A phenylalanine jutted from a helix near the N-terminus of the target, a periplasmic heavy metal sensor from Conchiformibius. Beyond it, the site ran across an aromatic patch, bordered by basic side chains on one side and acidic ones on the other.

Target sequence: MFQFVKFGAGWVLAACCAAWTAPATAFDIRPNCDIRTLGLSSSQHDKLHQRRQQYKDQLRQIQTQARQSKDTPLRQLLQKSAFDRSQALRIAQERYADDIQMTVAELNFYHDLFQMLDKSQQETWLAKCTRDFSARETTG

Starting minibinder, 93 residues: SLDALIDAIIRELERLGSDPARDAVREIRRARDAARRDGGPAADLGRRVEDLLDNLVIDSDDDDIAHWFRYIYIRRVFRQYVRRNFFLYDLLQ

Every complex described here was modelled, and every binding outcome was a prediction drawn from those models rather than a measurement.

That phenylalanine, target F27, lay between the binder's first and fourth helices. The fourth helix continued along the site, while the loop before it met target R36 and R52. Each mutant carried substitutions in the working design, the best binder up to that point.

## Mutant 1

The binder was modified through N55E, I58S, R83M and F87W, and its predicted affinity fell. In the third helix, I58 had rested against target L59 and R60; in the fourth, R83 had paired with target D99. Serine offered less nonpolar surface and methionine no charge, so either loss may have mattered, but the mutant could not be placed reliably on the target.

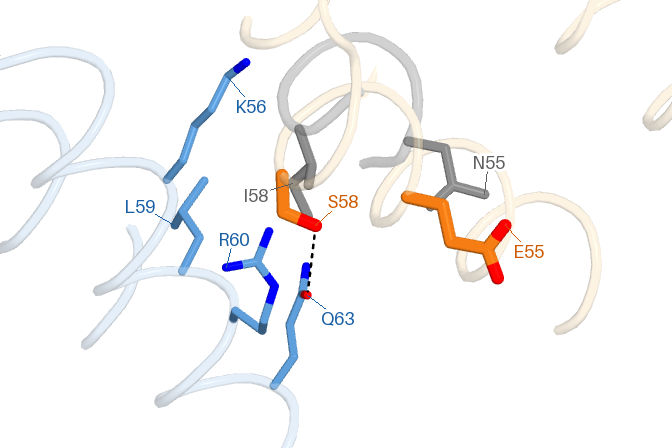
I58S and N55E near target K56, L59, R60 and Q63, with old side chains gray, new ones orange and target residues blue. Dashes in these pictures mark polar contacts in a single prediction; the description keeps to bonds found in a majority of the models.

## Mutant 2

A4F, D62V, I72V and D90H amounted to a predicted downgrade in binding. Loop residue D62 and fourth-helix D90 had formed salt bridges with target R52 and R95, and I72 had touched target Y55. No dependable complex emerged, although removing two acids that faced arginines was a plausible cost.

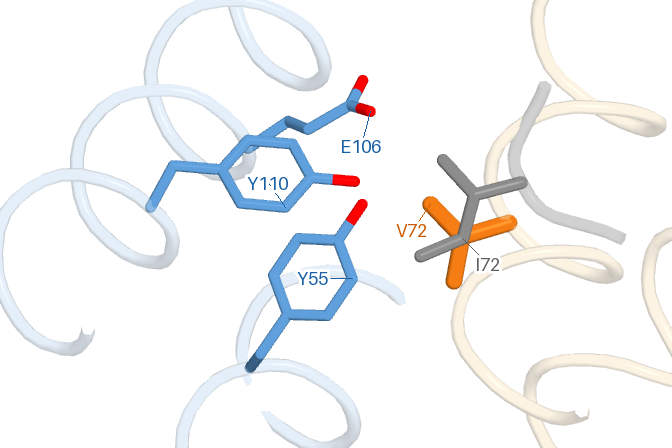
I72V beside target Y55, E106 and Y110.

## Mutant 3

For S60D, I65G, R70G and R75Q, the computed binding outlook was likely negative. The loop lost the hydrogen bonds from S60 to target R52 and K56, and the packing of I65 against target R36, L48 and R52. In the fourth helix, G70 kept none of the arginine's hold on target R30 and P31. The binder shifted, perhaps loosened by two flexible glycines.

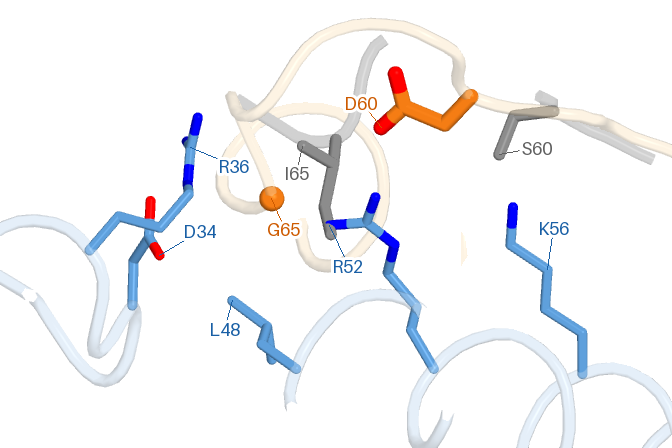
I65G and S60D among target D34, R36, L48, R52 and K56.

## Mutant 4

Relative to the working design, the mutant with I58W, I65Y, A66M and D90N was predicted to bind worse. Three side chains grew in the third helix and loop, where both isoleucines had already lain against the target, and position 90 lost the charge that had paired with target R95. Crowding was possible, but the modelled arrangement was too uncertain to show it.

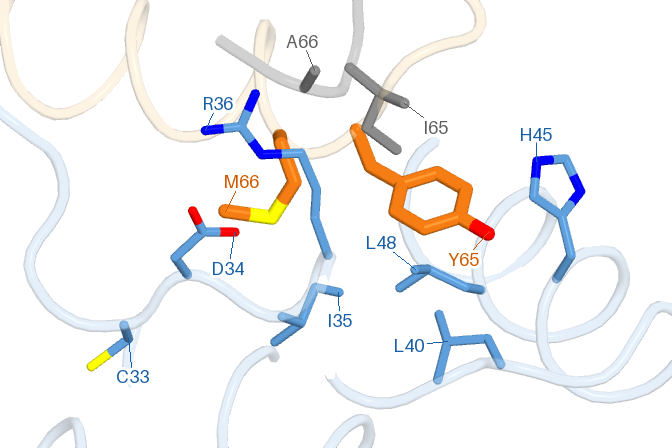
I65Y and A66M near target D34, R36, H45 and L48.

## Mutant 5

Following R15E, I58E, A66D and V82Y, the modelled complex was far less stable, with no well-defined geometry. In the first helix, R15E might have relieved repulsion from target R30. Any such benefit was outweighed, possibly because I58E put a charge beside target L59 and A66D put an acid near target D34.

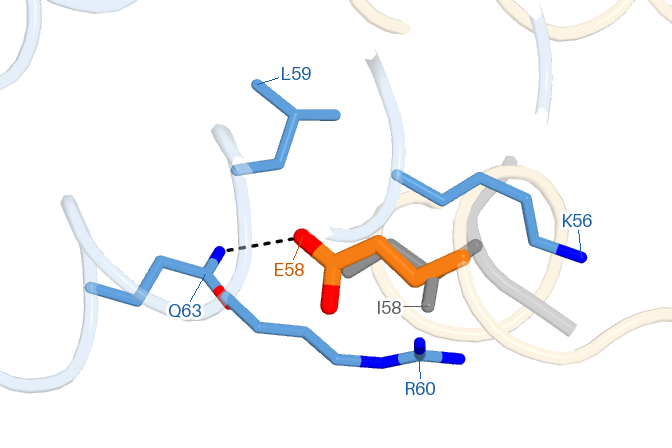
I58E beside target K56, L59, R60 and Q63.

## Mutant 6

Through I9V, E12Q, D62A and Y73R, the binder lost predicted affinity. I9, E12 and Y73 had all surrounded target F27, while E12 and D62 had formed salt bridges with target R30 and R52. The substitutions presumably disturbed that enclosure as well as both charge pairs, though no trustworthy structure was available to confirm it.

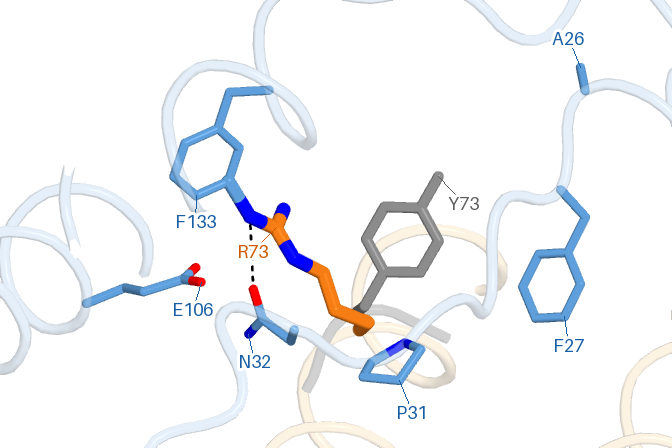
Y73R near target A26, F27, P31 and E106.

## Mutant 7

L5F, I65E, R70Y and R75E represented a large predicted upgrade to binding. F5 kept the leucine's contact with target P23, and Y70 lay against target R30, giving up a hydrogen bond to the backbone of target P31. In the loop, E65 traded packing for a backbone hydrogen bond to target R36, and the unchanged D63 gained hydrogen bonds to target R36 and H49. Position 75 only grazed target M102, before and after.

A better-seated loop and an aromatic ring in place of an arginine facing another arginine were both reasonable explanations, but no single substitution could be credited. All four were carried into the working design.

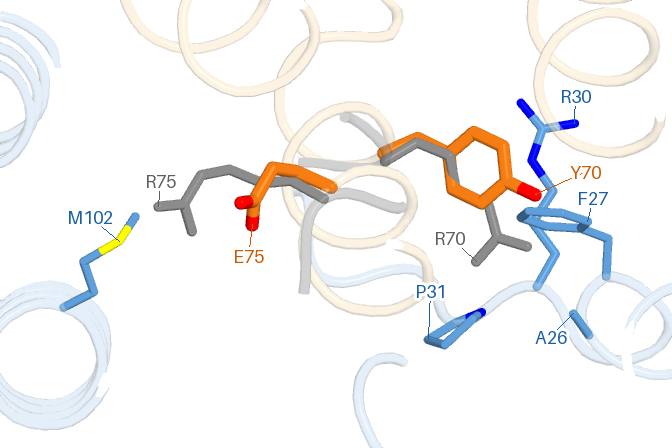
R70Y and R75E with target F27, R30, P31 and M102.

## Mutant 8

The predicted outlook for F5L, F69Y, Y70W and F87E was strongly negative. In the fourth helix, F69 had nestled against target C33, D34, F109 and L113. Tyrosine lost the cysteine and leucine contacts, suggesting that its hydroxyl suited this largely nonpolar recess poorly. L5 and E87 also let go of target P23 and Y96, and the binder moved, breaking the bonds from D63 to target R36 and H49.

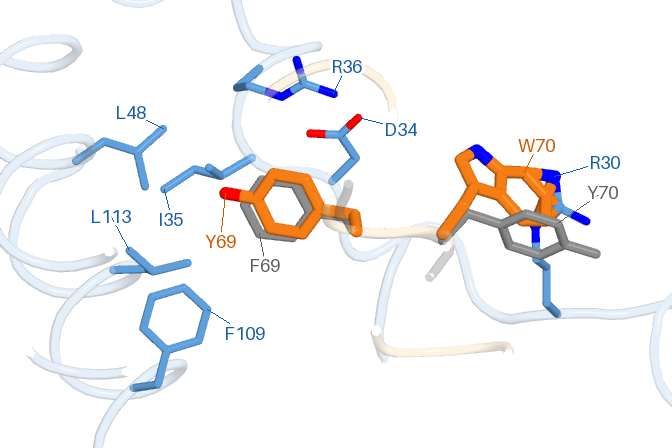
F69Y and Y70W among target R30, D34, R36, F109 and L113.

## Mutant 9

Compared with the working design, the combination of E12D, Y73F, F87Q and L92A was expected to bind far worse. Lacking a hydroxyl, F73 could not hydrogen-bond to the backbone of target A26, and binder positions 9, 12 and 73 all lost their packing on target F27 as the binder shifted. At the other end, A92 scarcely reached target L74. A new hydrogen bond from Q87 to target Y96 apparently could not compensate.

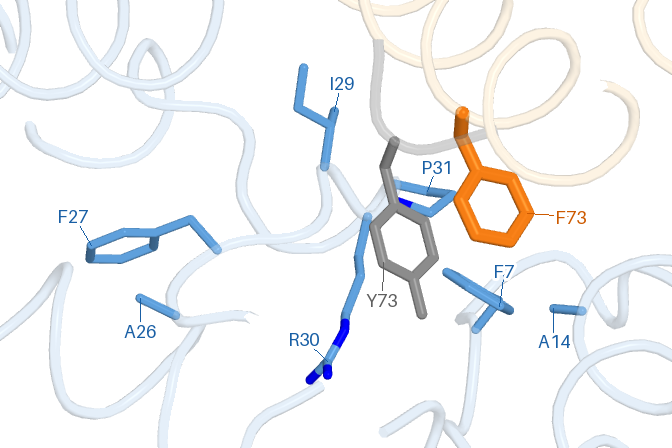
Y73F beside target A26, F27, I29 and P31.

## Mutant 10

After D51R, F87P, L91I and L92F, the modelled complex was about equally stable. Near the binder's C-terminus, I91 and F92 added contacts with target L74 and L78, respectively. In the third helix, position 51 lost its salt bridge to target R67, and binder D59 lost another to target R60. Better packing may have offset poorer charge pairing, and the substitutions were not retained.

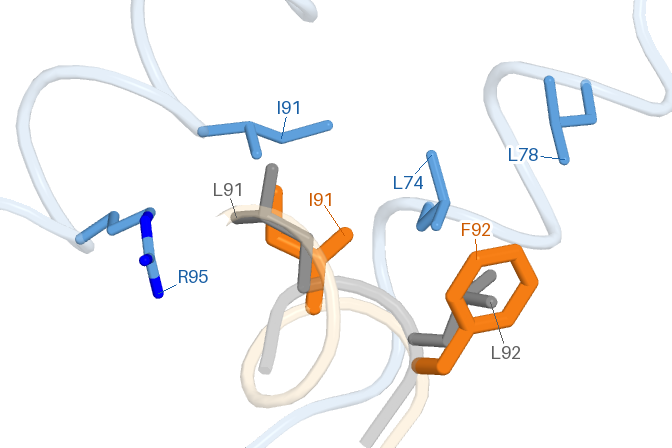
L91I and L92F near target L74, L78, I91 and R95.

## Mutant 11

The binder was altered through I58Q, W68D, E75F and L91Q, and its computed affinity fell sharply. At the start of the fourth helix, W68 had spanned target R52, Y55, K56 and F109. Aspartate formed a salt bridge with the arginine but abandoned the rest, and Q58 no longer covered target L59. The binder shifted and its first helix lost contacts with target P23 and F27. The new polar bonds seemed a poor exchange for this packing.

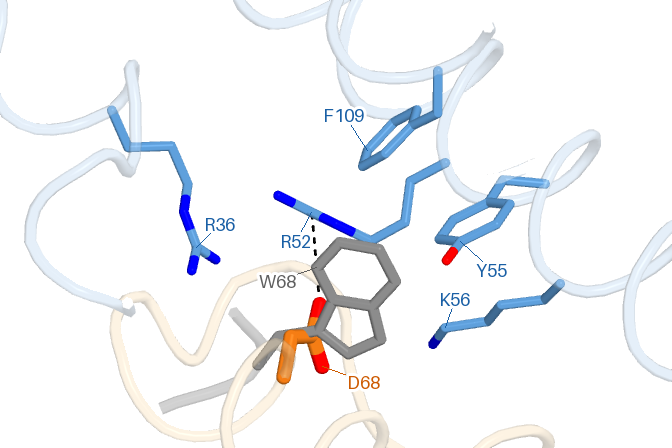
W68D among target R52, Y55, K56 and F109.

## Mutant 12

D61W, E65I, E75D and L91I added up to a large predicted downgrade. Restoring isoleucine at loop position 65 recovered packing on target R36 and R52, but the binder moved, and positions 63 and 65 lost their hydrogen bonds to the target. Since L91I had been tolerated in mutant 10, the rearranged loop was a likelier cause, although E75D could not be excluded.

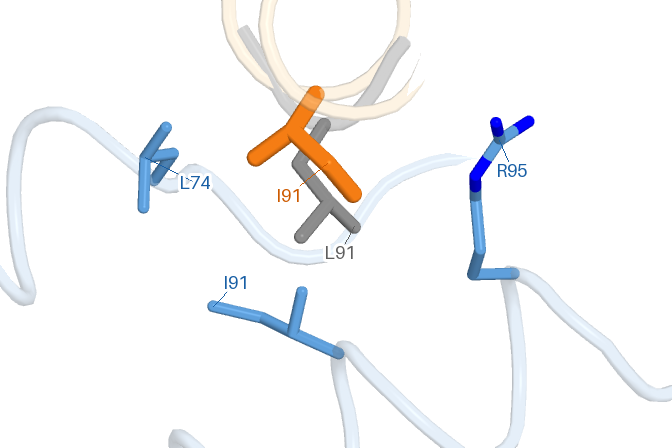
L91I beside target L74, I91 and R95.

## Mutant 13

For E12I, Y70W, R76Y and R79Y, the computed outlook was strongly negative. Fourth-helix R76 and R79 had formed salt bridges with target E106 and D99, which neutral tyrosines could not reproduce. That loss was a plausible cause, but without a credible model of the complex, the effects beside target F27 and R30 remained unknown.

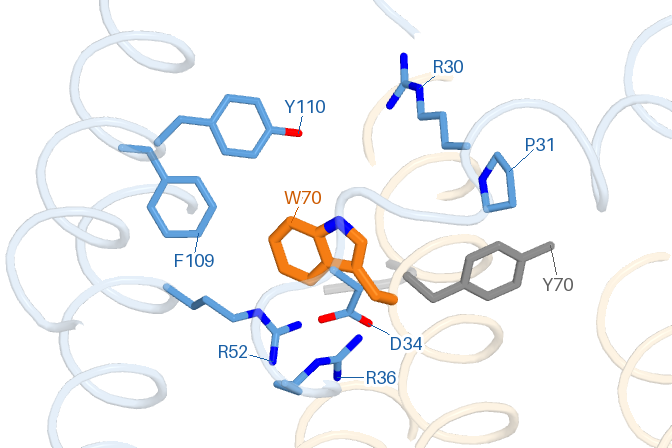
Y70W near target R30, P31, D34 and R36.

## Mutant 14

Relative to the working design, the mutant with D54V, A66P, W68Y and Q93N was predicted to bind better. Y68 kept an aromatic ring against target R52 and F109, despite covering less than tryptophan had. V54 only brushed target L59, Q63 and M102, yet its third-helix neighbours engaged: V57 with target L59, and D51 through a backbone hydrogen bond with target Q63.

P66 made little contact and the terminal N93 nothing lasting. Proline may have stiffened the loop, and valine may have suited the nearby nonpolar side chains better than aspartate, but the contacts did not settle the cause. All four substitutions joined the working design.

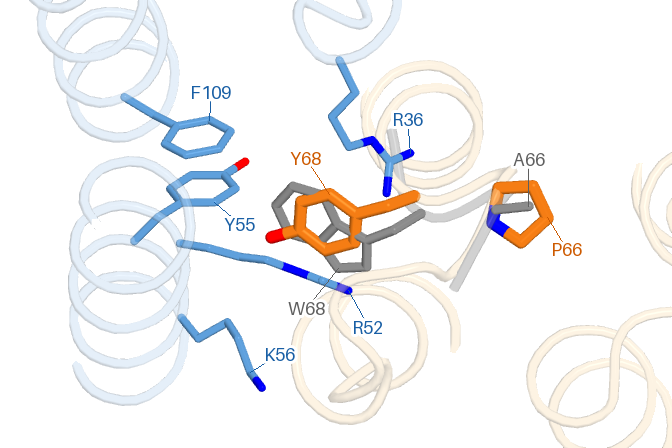
W68Y and A66P among target R36, R52, Y55, K56 and F109.

## Mutant 15

Following D61Y, Y70D, R76Y and D90Y, the complex was predicted to be less stable. The new tyrosines, one in the loop and two in the fourth helix, erased salt bridges to target K56, E106 and R95. D70 gained a bridge to target R30, and binder R79 reached target E106, but these pairings seemingly fell short of the ones removed.

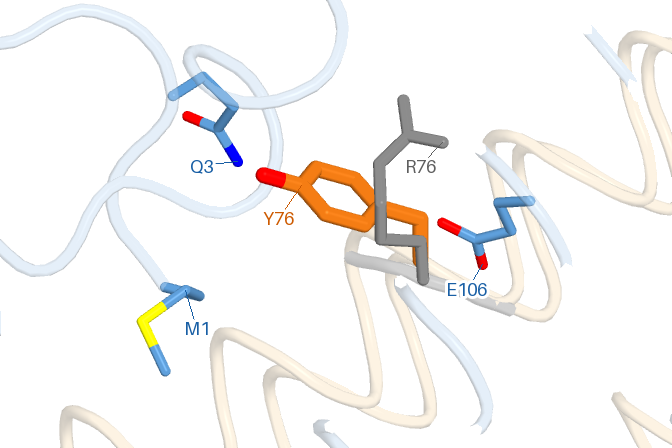
R76Y with target M1, Q3 and E106.

## Mutant 16

Modified through D64E, H67S, R84L and F86E, the binder declined in predicted affinity. None of these loop and fourth-helix positions had more than a glancing contact with the target, before or after, so their own contacts did not explain the result. The binder nevertheless shifted, and its first helix lost packing on target P23 and F27, suggesting an indirect effect.

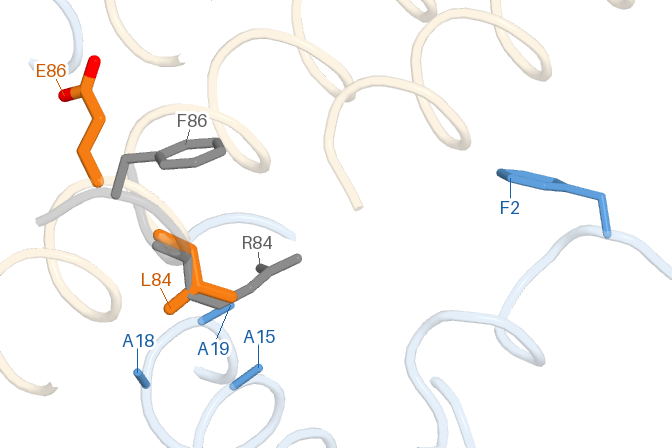
R84L and F86E with target F2, A15, A18 and A19.

## Mutant 17

E12P, F69V, I74V and R83H constituted a large downgrade in modelled binding. F69 had filled the recess lined by target C33, F109, Y110 and L113, whereas the small valine rested only on target P31. H83 lost the arginine's salt bridge to target D98. P12 still touched target F27, although a proline could have strained the first helix. The vacated recess was a likely contributor among several.

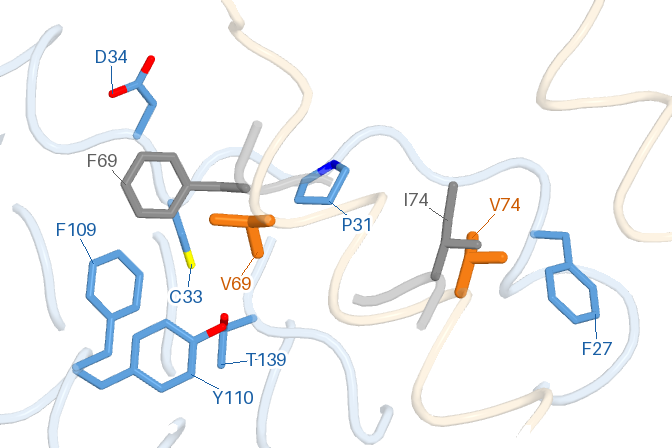
F69V and I74V among target F27, P31, C33, F109 and Y110.

## Mutant 18

The predicted outlook for A8D, E12Q, R79T and L92M was strongly negative. R79 had lain along target M102 and paired with target D99; the short, neutral threonine did neither. D8 still met target F27 but brought a charge against its nonpolar ring, and M92 lost contact with target L74. Binder R76 found new partners in target D99 and T103, apparently without repairing the damage.

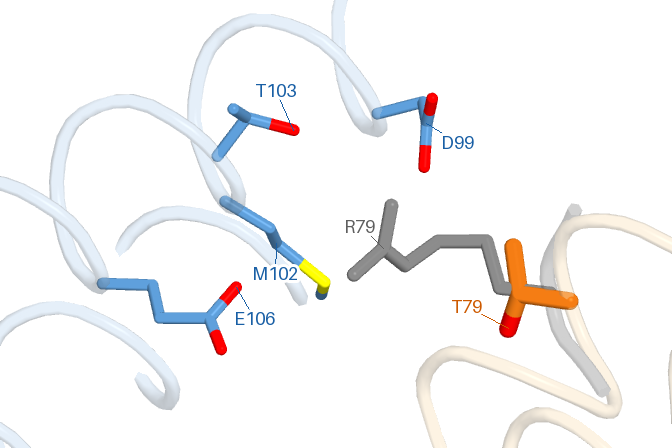
R79T beside target D99, M102, T103 and E106.

## What the predictions favored

The best design was mutant 14, predicted to bind far better than the starting binder. It carried L5F, I65E, R70Y and R75E, together with D54V, A66P, W68Y and Q93N.

Final sequence: SLDAFIDAIIRELERLGSDPARDAVREIRRARDAARRDGGPAADLGRRVEDLLVNLVIDSDDDDEPHYFYYIYIERVFRQYVRRNFFLYDLLN

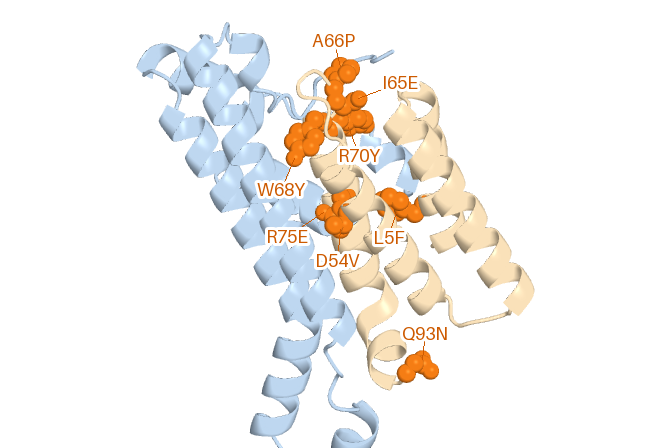
The whole final complex, with the target pale blue, the binder pale orange and side chains that differ from the start as orange spheres.

Because substitutions always came in groups, the preferences at individual positions remained inferences. The predictions favored enclosing target F27 with binder F5, A8, I9, E12 and Y73, the last also offering its hydroxyl to the target's backbone. At the centre, they favored phenylalanine at binder position 69 for the nonpolar recess, an aromatic ring at 68 against target R52 and F109, tyrosine at 70 against target R30, and isoleucine at 58 against target L59.

Around this core, they favored complementary charge. An acidic binder loop, including D61, D63 and E65, faced target R36, H49, R52 and K56, while binder R76, R79 and R83 answered target E106, D99 and D98. At the far end, binder D90 paired with target R95, and sizeable nonpolar side chains at 91 and 92 covered target L74.

The predictions disfavored mutants that shrank or added a hydroxyl to binder F69, placed acids at its packing positions 8, 58 or 68, replaced its E12 or Y73, or removed the arginines facing the target's acidic stretch. New salt bridges did not rescue mutants that had given up packing around target F27 or the central aromatic patch.